# An antibody meets the surface of HPr

The surface covered by this binder had two different characters. On one side, helices exposed a hydrophobic patch of isoleucine and phenylalanine side chains. Beside it, strands and loops offered aspartates and backbone groups available for hydrogen bonding. The target was an HPr family phosphocarrier protein from Bacillota, and the binder was an antibody Fv.

Target sequence: MKNRKIKINLKNPERIKDFLKTVEKYKSDIDIMTDRATIDAKSIIGIFALDLTDDIYVQIISDNVAECRKFEAEMEQFR

Starting design: VH: EVQLQQSGPELVKPGASVKISCKASGYTSTRYSMHWVKQSHGKSLEWVGYTFPEIDATGYNQKFKSKATLTLDNSSRTAYMELRSLTSEDSAVYYCVRLESVDNYAIFQYWGQGTTLTVSS VL: DIKMTQSPSSMYASLGERVTITCKASQGIYNQLSWFQQKPGKSPKTLIYRANSLVDGVPSRFSGSGSGQDYSLTISSLEYEDMGIYYCLQLYKDPLTFGAGTKLELK

Every structure and outcome here was a computer prediction, and none came from an assay. Binder residues are marked heavy or light, and numbering runs sequentially along each chain. In each round, a script edited the working design, meaning the best one so far, and the result was compared with it.

## The heavy loops around target F48 and A49

Round 1 tried heavy Y32W in CDR-H1, where the tyrosine only grazed target F48. The modelled interaction stayed about the same, and the edit was set aside. Tryptophan also just brushed that ring, so the extra bulk apparently found little to bury. Elsewhere, heavy I55 lost its backbone hydrogen bond to target K17.

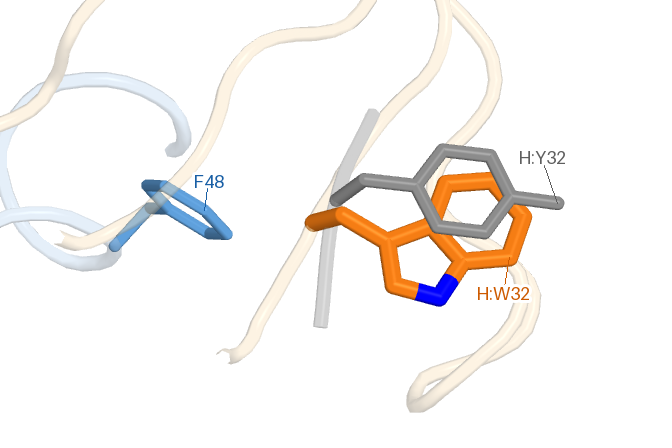
Heavy Y32W is shown beside target F48, with the old side chain gray, the new one orange and the target blue. The close-ups each come from a single predicted structure, whose polar contacts are dashed; only those that persist from model to model count as bonds in the text.

In round 2, heavy Y105F removed the hydroxyl from a CDR-H3 tyrosine that hydrogen-bonded to the backbone of target R36. The modelled interaction got stronger, and this became the working design. Phenylalanine made only a glancing contact with target A49, so the contacts did not explain the gain. Possibly the hydrogen bond had not repaid the cost of stripping water from the hydroxyl.

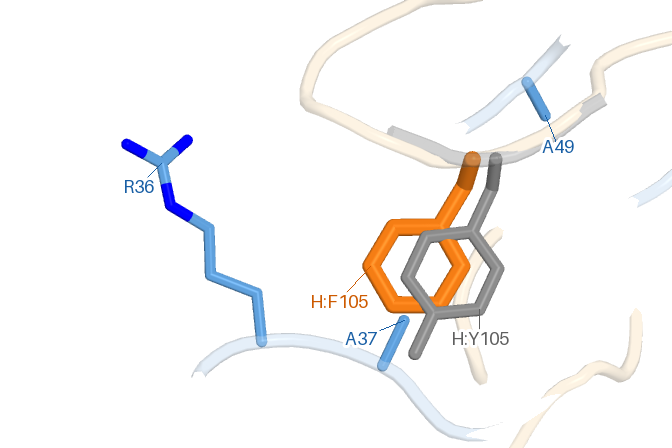
Heavy Y105F is shown with target R36, A37 and A49.

## The acidic strands and the neighbouring helix

Round 3 brought light K93R to CDR-L3, where lysine formed a salt bridge with target D29 and lay against target D40. Predicted binding hardly moved, and lysine stayed. Arginine bridged to both aspartates, but salt bridges compete with water, which may be why another added so little.

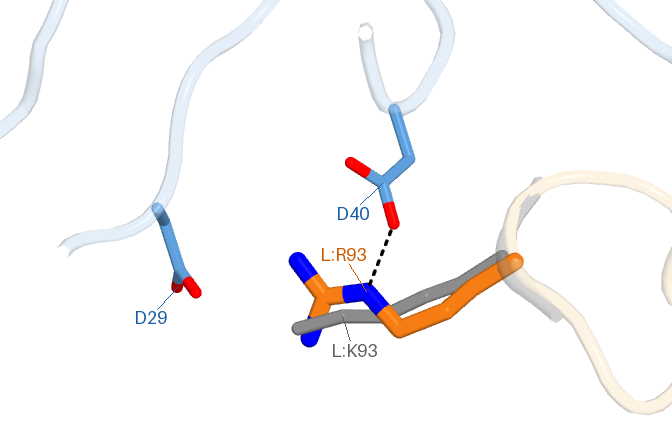
Light K93R is shown with target D29 and D40.

Round 4 combined heavy F52P/light Y92T. The phenylalanine, in CDR-H2, rested on target I44 and F48. The tyrosine, in CDR-L3, lay along target T38, I39 and D40, hydrogen-bonded to target D31, and paired its backbone with that of target D40. The modelled interaction got far weaker, and the pair was dropped.

Proline reached only target F48, while threonine kept faint contacts and neither hydrogen bond. New hydrogen bonds from heavy R31 to the target L50 backbone and from light Y30 to target D31 did not compensate. Proline restricts a backbone and threonine branches close to it, so either could have disturbed its loop, but their effects could not be separated.

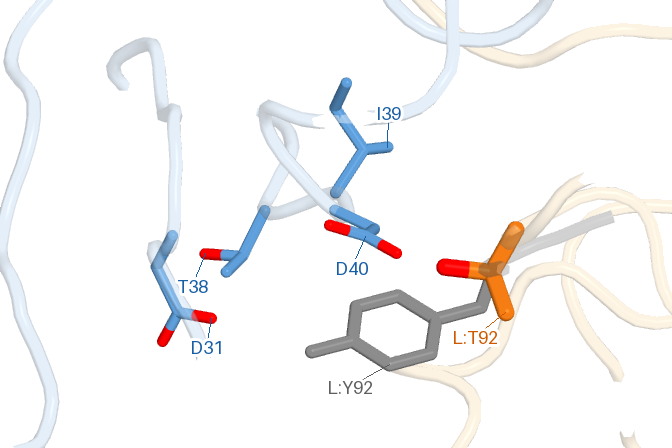
Light Y92T is shown with target D31, T38, I39 and D40.

Light L96V, in round 5, shortened a CDR-L3 leucine that sat against target I45. It was predicted to be harmless but brought no gain, so leucine remained. Valine scarcely reached the isoleucine, suggesting that this contact was dispensable, perhaps because heavy H35 and W47 also covered that residue.

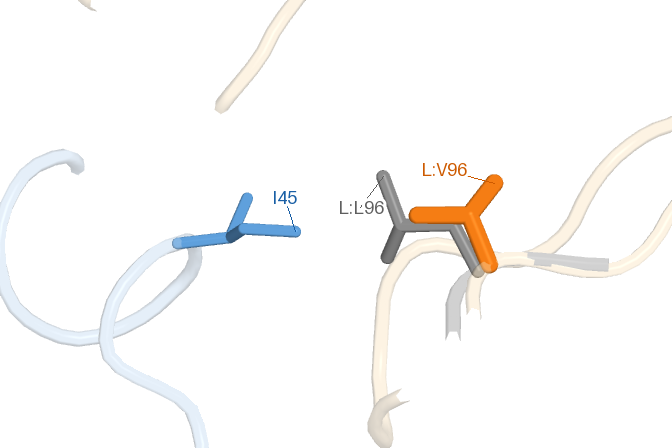
Light L96V is shown with target I45.

Round 6 tried heavy F52M/light Y92N, again replacing the ring on target I44 and F48 and the tyrosine along the target strand. The modelled interaction held level, and neither edit was kept. Methionine preserved both hydrophobic contacts, while asparagine retained only the backbone hydrogen bond with target D40. Neither position, it seemed, strictly required an aromatic ring.

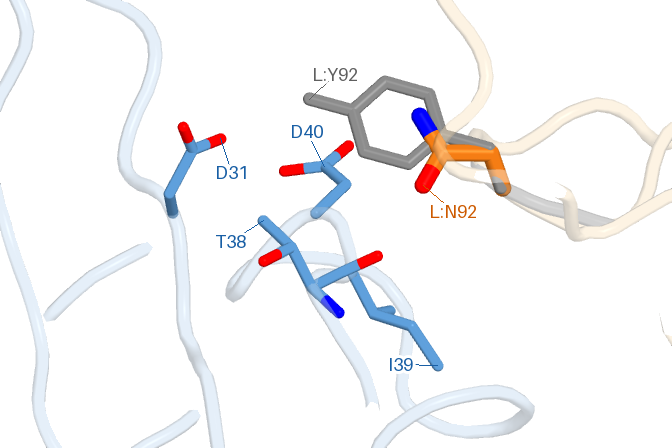
Light Y92N is shown with target D31, T38, I39 and D40.

## The rim, from target D51 to P13

Heavy F52V/heavy N104F followed in round 7. Heavy F52 covered target I44 and F48, while the CDR-H3 asparagine touched target R36, L50 and D51 and hydrogen-bonded to that aspartate's backbone. Together the edits were predicted to be harmless, though no improvement, and were left behind. Valine lost target I44, and the new phenylalanine lay against target R36 and D51 without the hydrogen bond. Either those losses mattered little or the edits offset each other.

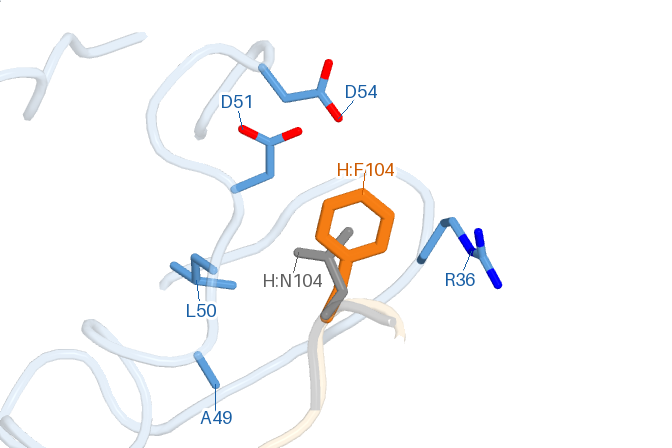
Heavy N104F is shown with target R36, L50 and D51.

Round 8 paired heavy I55T/light D94T. The CDR-H2 isoleucine contacted target P13, K17 and I44, and the CDR-L3 aspartate hydrogen-bonded to target S43. Predicted binding was essentially unchanged, so the working design stood. Heavy T55 shifted onto target F48, and light T94 only skimmed target S43 and I45. Two strand contacts also went: light Q32 against target I39, and the backbone bond between light Y92 and target D40. The contacts left it unclear why so much loss was tolerated.

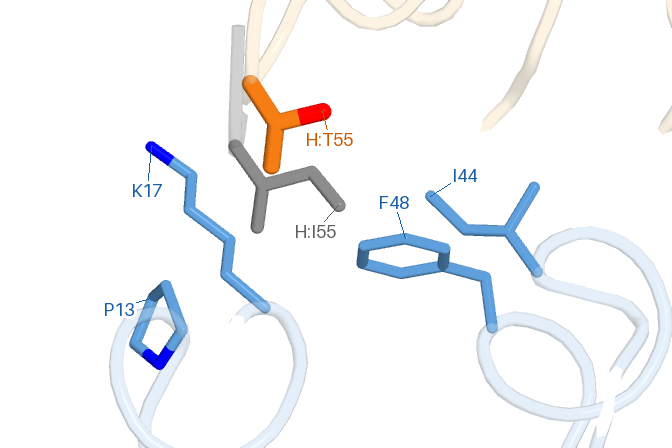
Heavy I55T is shown with target P13, K17, I44 and F48.

In round 9, light K93S replaced the lysine that paired with target D29 and leaned on target D40. The modelled interaction got neither stronger nor weaker, and the edit was not retained. Serine gave up the salt bridge and hydrogen-bonded to target D40. Taken with the arginine result, this suggested that positive charge was optional here.

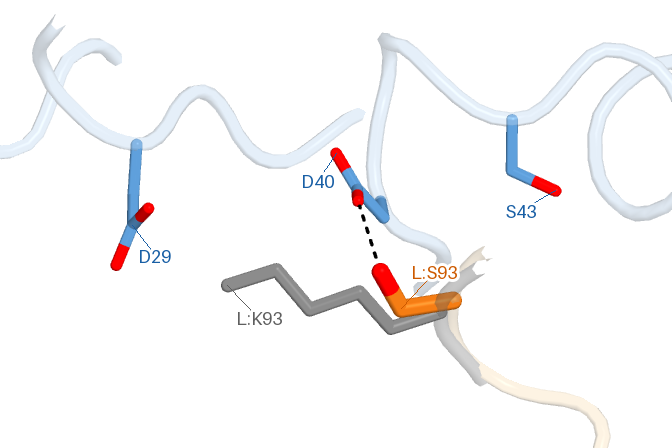
Light K93S is shown with target D29, D40 and S43.

Round 10 tested heavy N104R alone, at the asparagine nestled among target R36, L50 and D51. This was predicted to be harmful and was discarded. Arginine formed salt bridges with target D51 and D54, but lost the backbone hydrogen bond and brought its charge close to target R36. The same two light-chain strand contacts vanished as in round 8. Since similar losses had been tolerated before, repulsion between the arginines was a plausible cause.

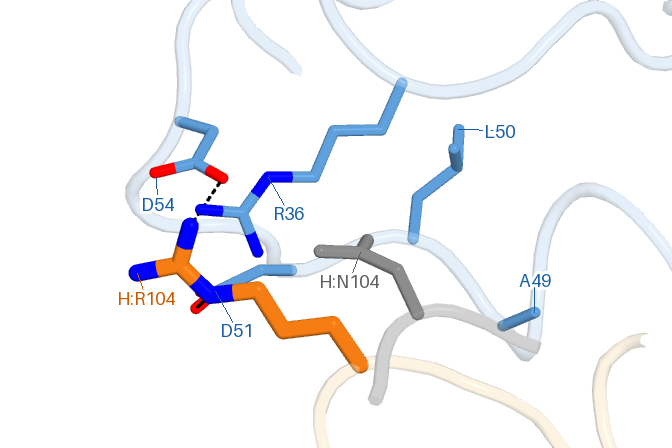
Heavy N104R is shown with target R36, D51 and D54.

Heavy I55L, in round 11, moved the branch point of the side chain touching target P13, K17 and I44. The edit was predicted to be helpful and joined heavy Y105F in the working design. Leucine kept target P13 and I44 but no longer pressed against target K17. With no new partner to explain the gain, a more comfortable fit between the helices was one possible reason.

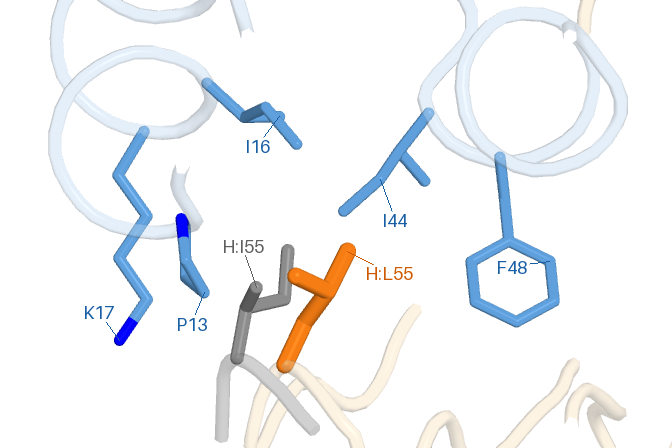
Heavy I55L is shown with target P13, I16, K17, I44 and F48.

## The helical face at target I44, I45 and F48

Round 12 introduced light L96E, exchanging the leucine beside target I45 for glutamate. The modelled interaction was much as before, and leucine was kept. Glutamate still lay against the isoleucine, although heavy Y50 lost its contact there. Its methylene groups may have stood in for leucine while its charge stayed near water.

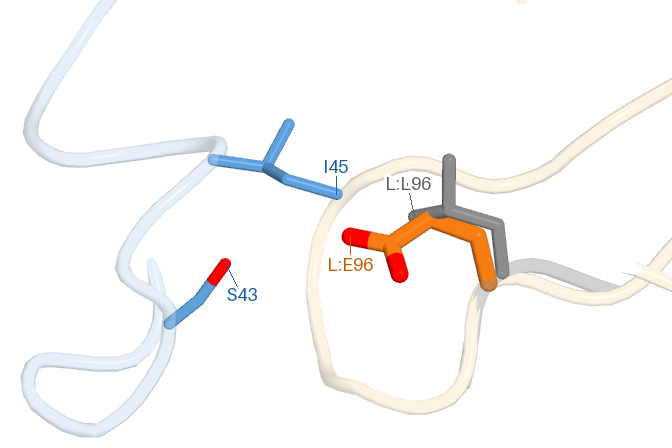
Light L96E is shown with target S43 and I45.

Round 13 combined heavy L55V/light D94S. The leucine rested on target P13 and I44, while the aspartate by then only brushed target S43 and I45. The modelled interaction got weaker, and both edits were dropped. Valine kept both partners and made a backbone hydrogen bond to target K17, and heavy E54 reached target P13. Serine had no lasting contact, and light Q32 and Y92 again lost their respective links to target I39 and the target D40 backbone. A looser helical fit or a shifted light loop could have been responsible.

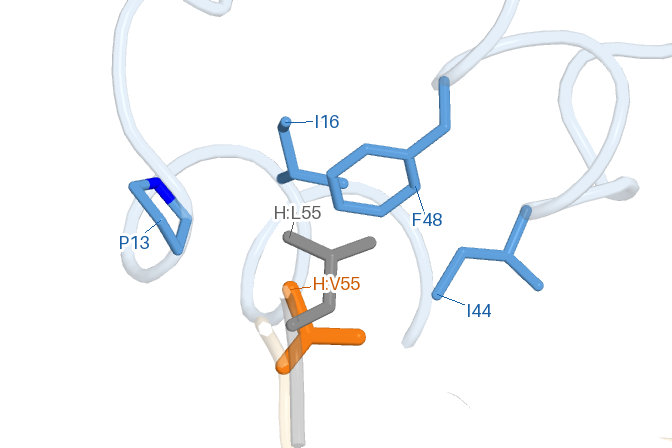
Heavy L55V is shown with target P13, I16, I44 and F48.

In round 14, heavy R31M/light Y30Q changed the first CDR of each chain, where arginine lay on target F48 and tyrosine on target T38. The pair was predicted to be harmful and went no further. Both replacements kept the same partners, so the contacts offered no explanation. The flat guanidinium group or the aromatic ring may have fitted better than its replacement.

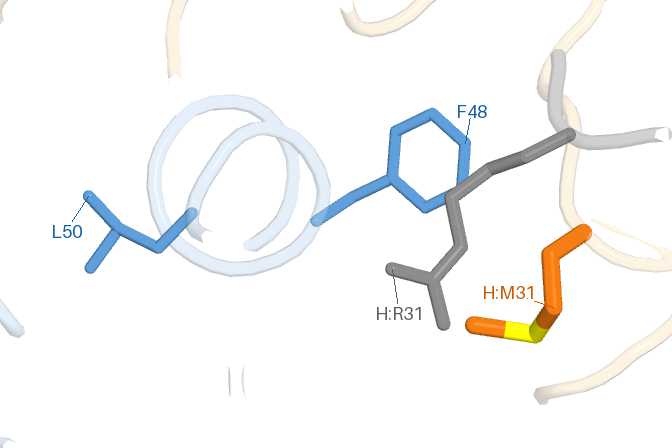
Heavy R31M is shown with target F48 and L50.

Round 15 tried heavy S29F/heavy F52I. The CDR-H1 serine had no persistent contact with the target, and the phenylalanine covered target I44 and F48. The modelled interaction got stronger, and both edits entered the working design. Heavy F29 likewise found no steady partner, while isoleucine kept both contacts. Elsewhere, heavy L55 reached target I16, heavy D103 formed a salt bridge with target R36, and heavy R31 left target F48. The loops may have resettled, but neither edit could be credited alone.

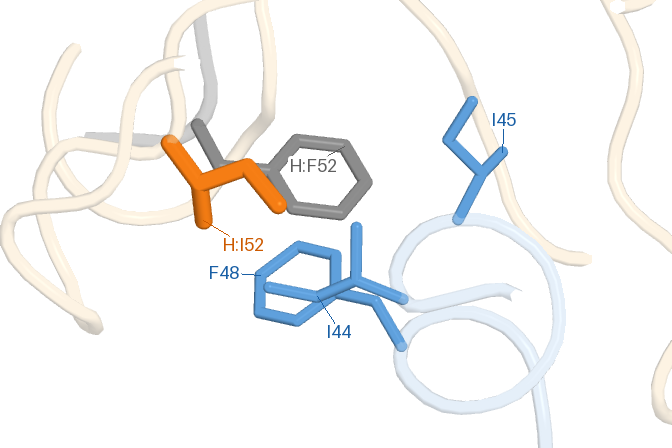
Heavy F52I is shown with target I44, I45 and F48.

Heavy I52L, in round 16, swapped that isoleucine on target I44 and F48 for its isomer. The swap was predicted to be harmless without being helpful, so isoleucine stayed. Leucine touched the same residues, suggesting that the exact branching mattered little here.

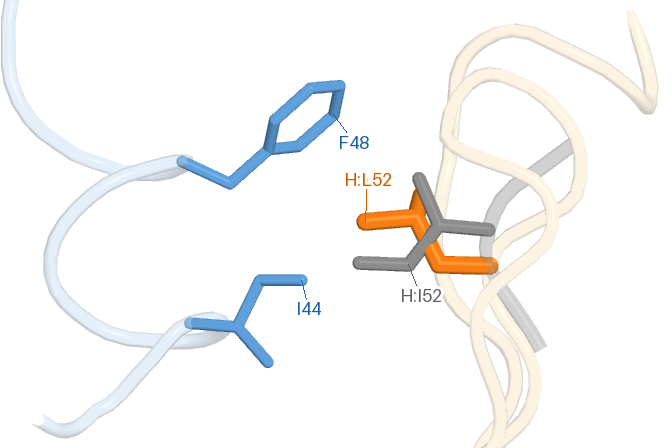
Heavy I52L is shown with target I44 and F48.

## The interface as a whole

The best design came from round 15 and carried heavy S29F/F52I/I55L/Y105F with an unchanged light chain. Its modelled interaction was far stronger than that of the start, and its interface was predicted with confidence.

Final design: VH: EVQLQQSGPELVKPGASVKISCKASGYTFTRYSMHWVKQSHGKSLEWVGYTIPELDATGYNQKFKSKATLTLDNSSRTAYMELRSLTSEDSAVYYCVRLESVDNFAIFQYWGQGTTLTVSS VL: DIKMTQSPSSMYASLGERVTITCKASQGIYNQLSWFQQKPGKSPKTLIYRANSLVDGVPSRFSGSGSGQDYSLTISSLEYEDMGIYYCLQLYKDPLTFGAGTKLELK

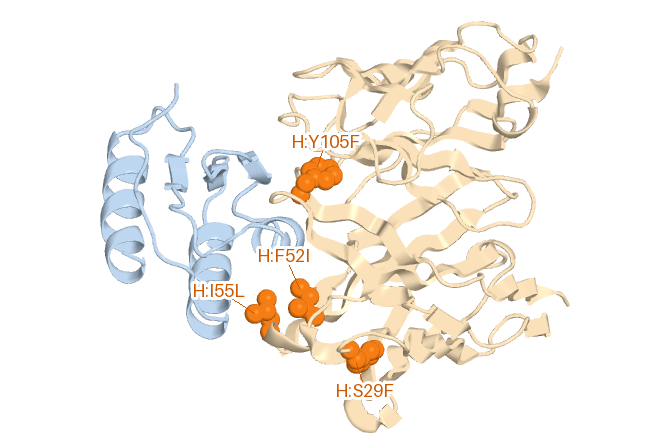
The final complex is shown with the target pale blue, the binder pale orange and the side chains changed from the start as orange spheres.

On the helical patch, the predictions favored hydrophobic cover: isoleucine or leucine at heavy 52 over target I44 and F48, and leucine at heavy 55 reaching target P13 and I16. Those two choices at heavy 52 were only tried alongside heavy F29. Heavy H35, W47, Y50 and L99 surrounded target I45, where light 96 was permissive.

At the rim, they favored phenylalanine over tyrosine at heavy 105 and an uncharged residue at heavy 104, with heavy D103 facing target R36. Along the strands, light Y30, Q32 and Y92 supplied close packing and hydrogen bonds, while light 93 accepted either a basic or a small polar side chain.

The predictions argued against arginine at heavy 104 and against three pairs whose members were never tested singly: heavy L55V/light D94S, heavy R31M/light Y30Q and, above all, heavy F52P/light Y92T. Despite the target's many aspartates, adding salt bridges to them brought no predicted gain, and every edit that was carried forward put a nonpolar side chain in a heavy-chain loop.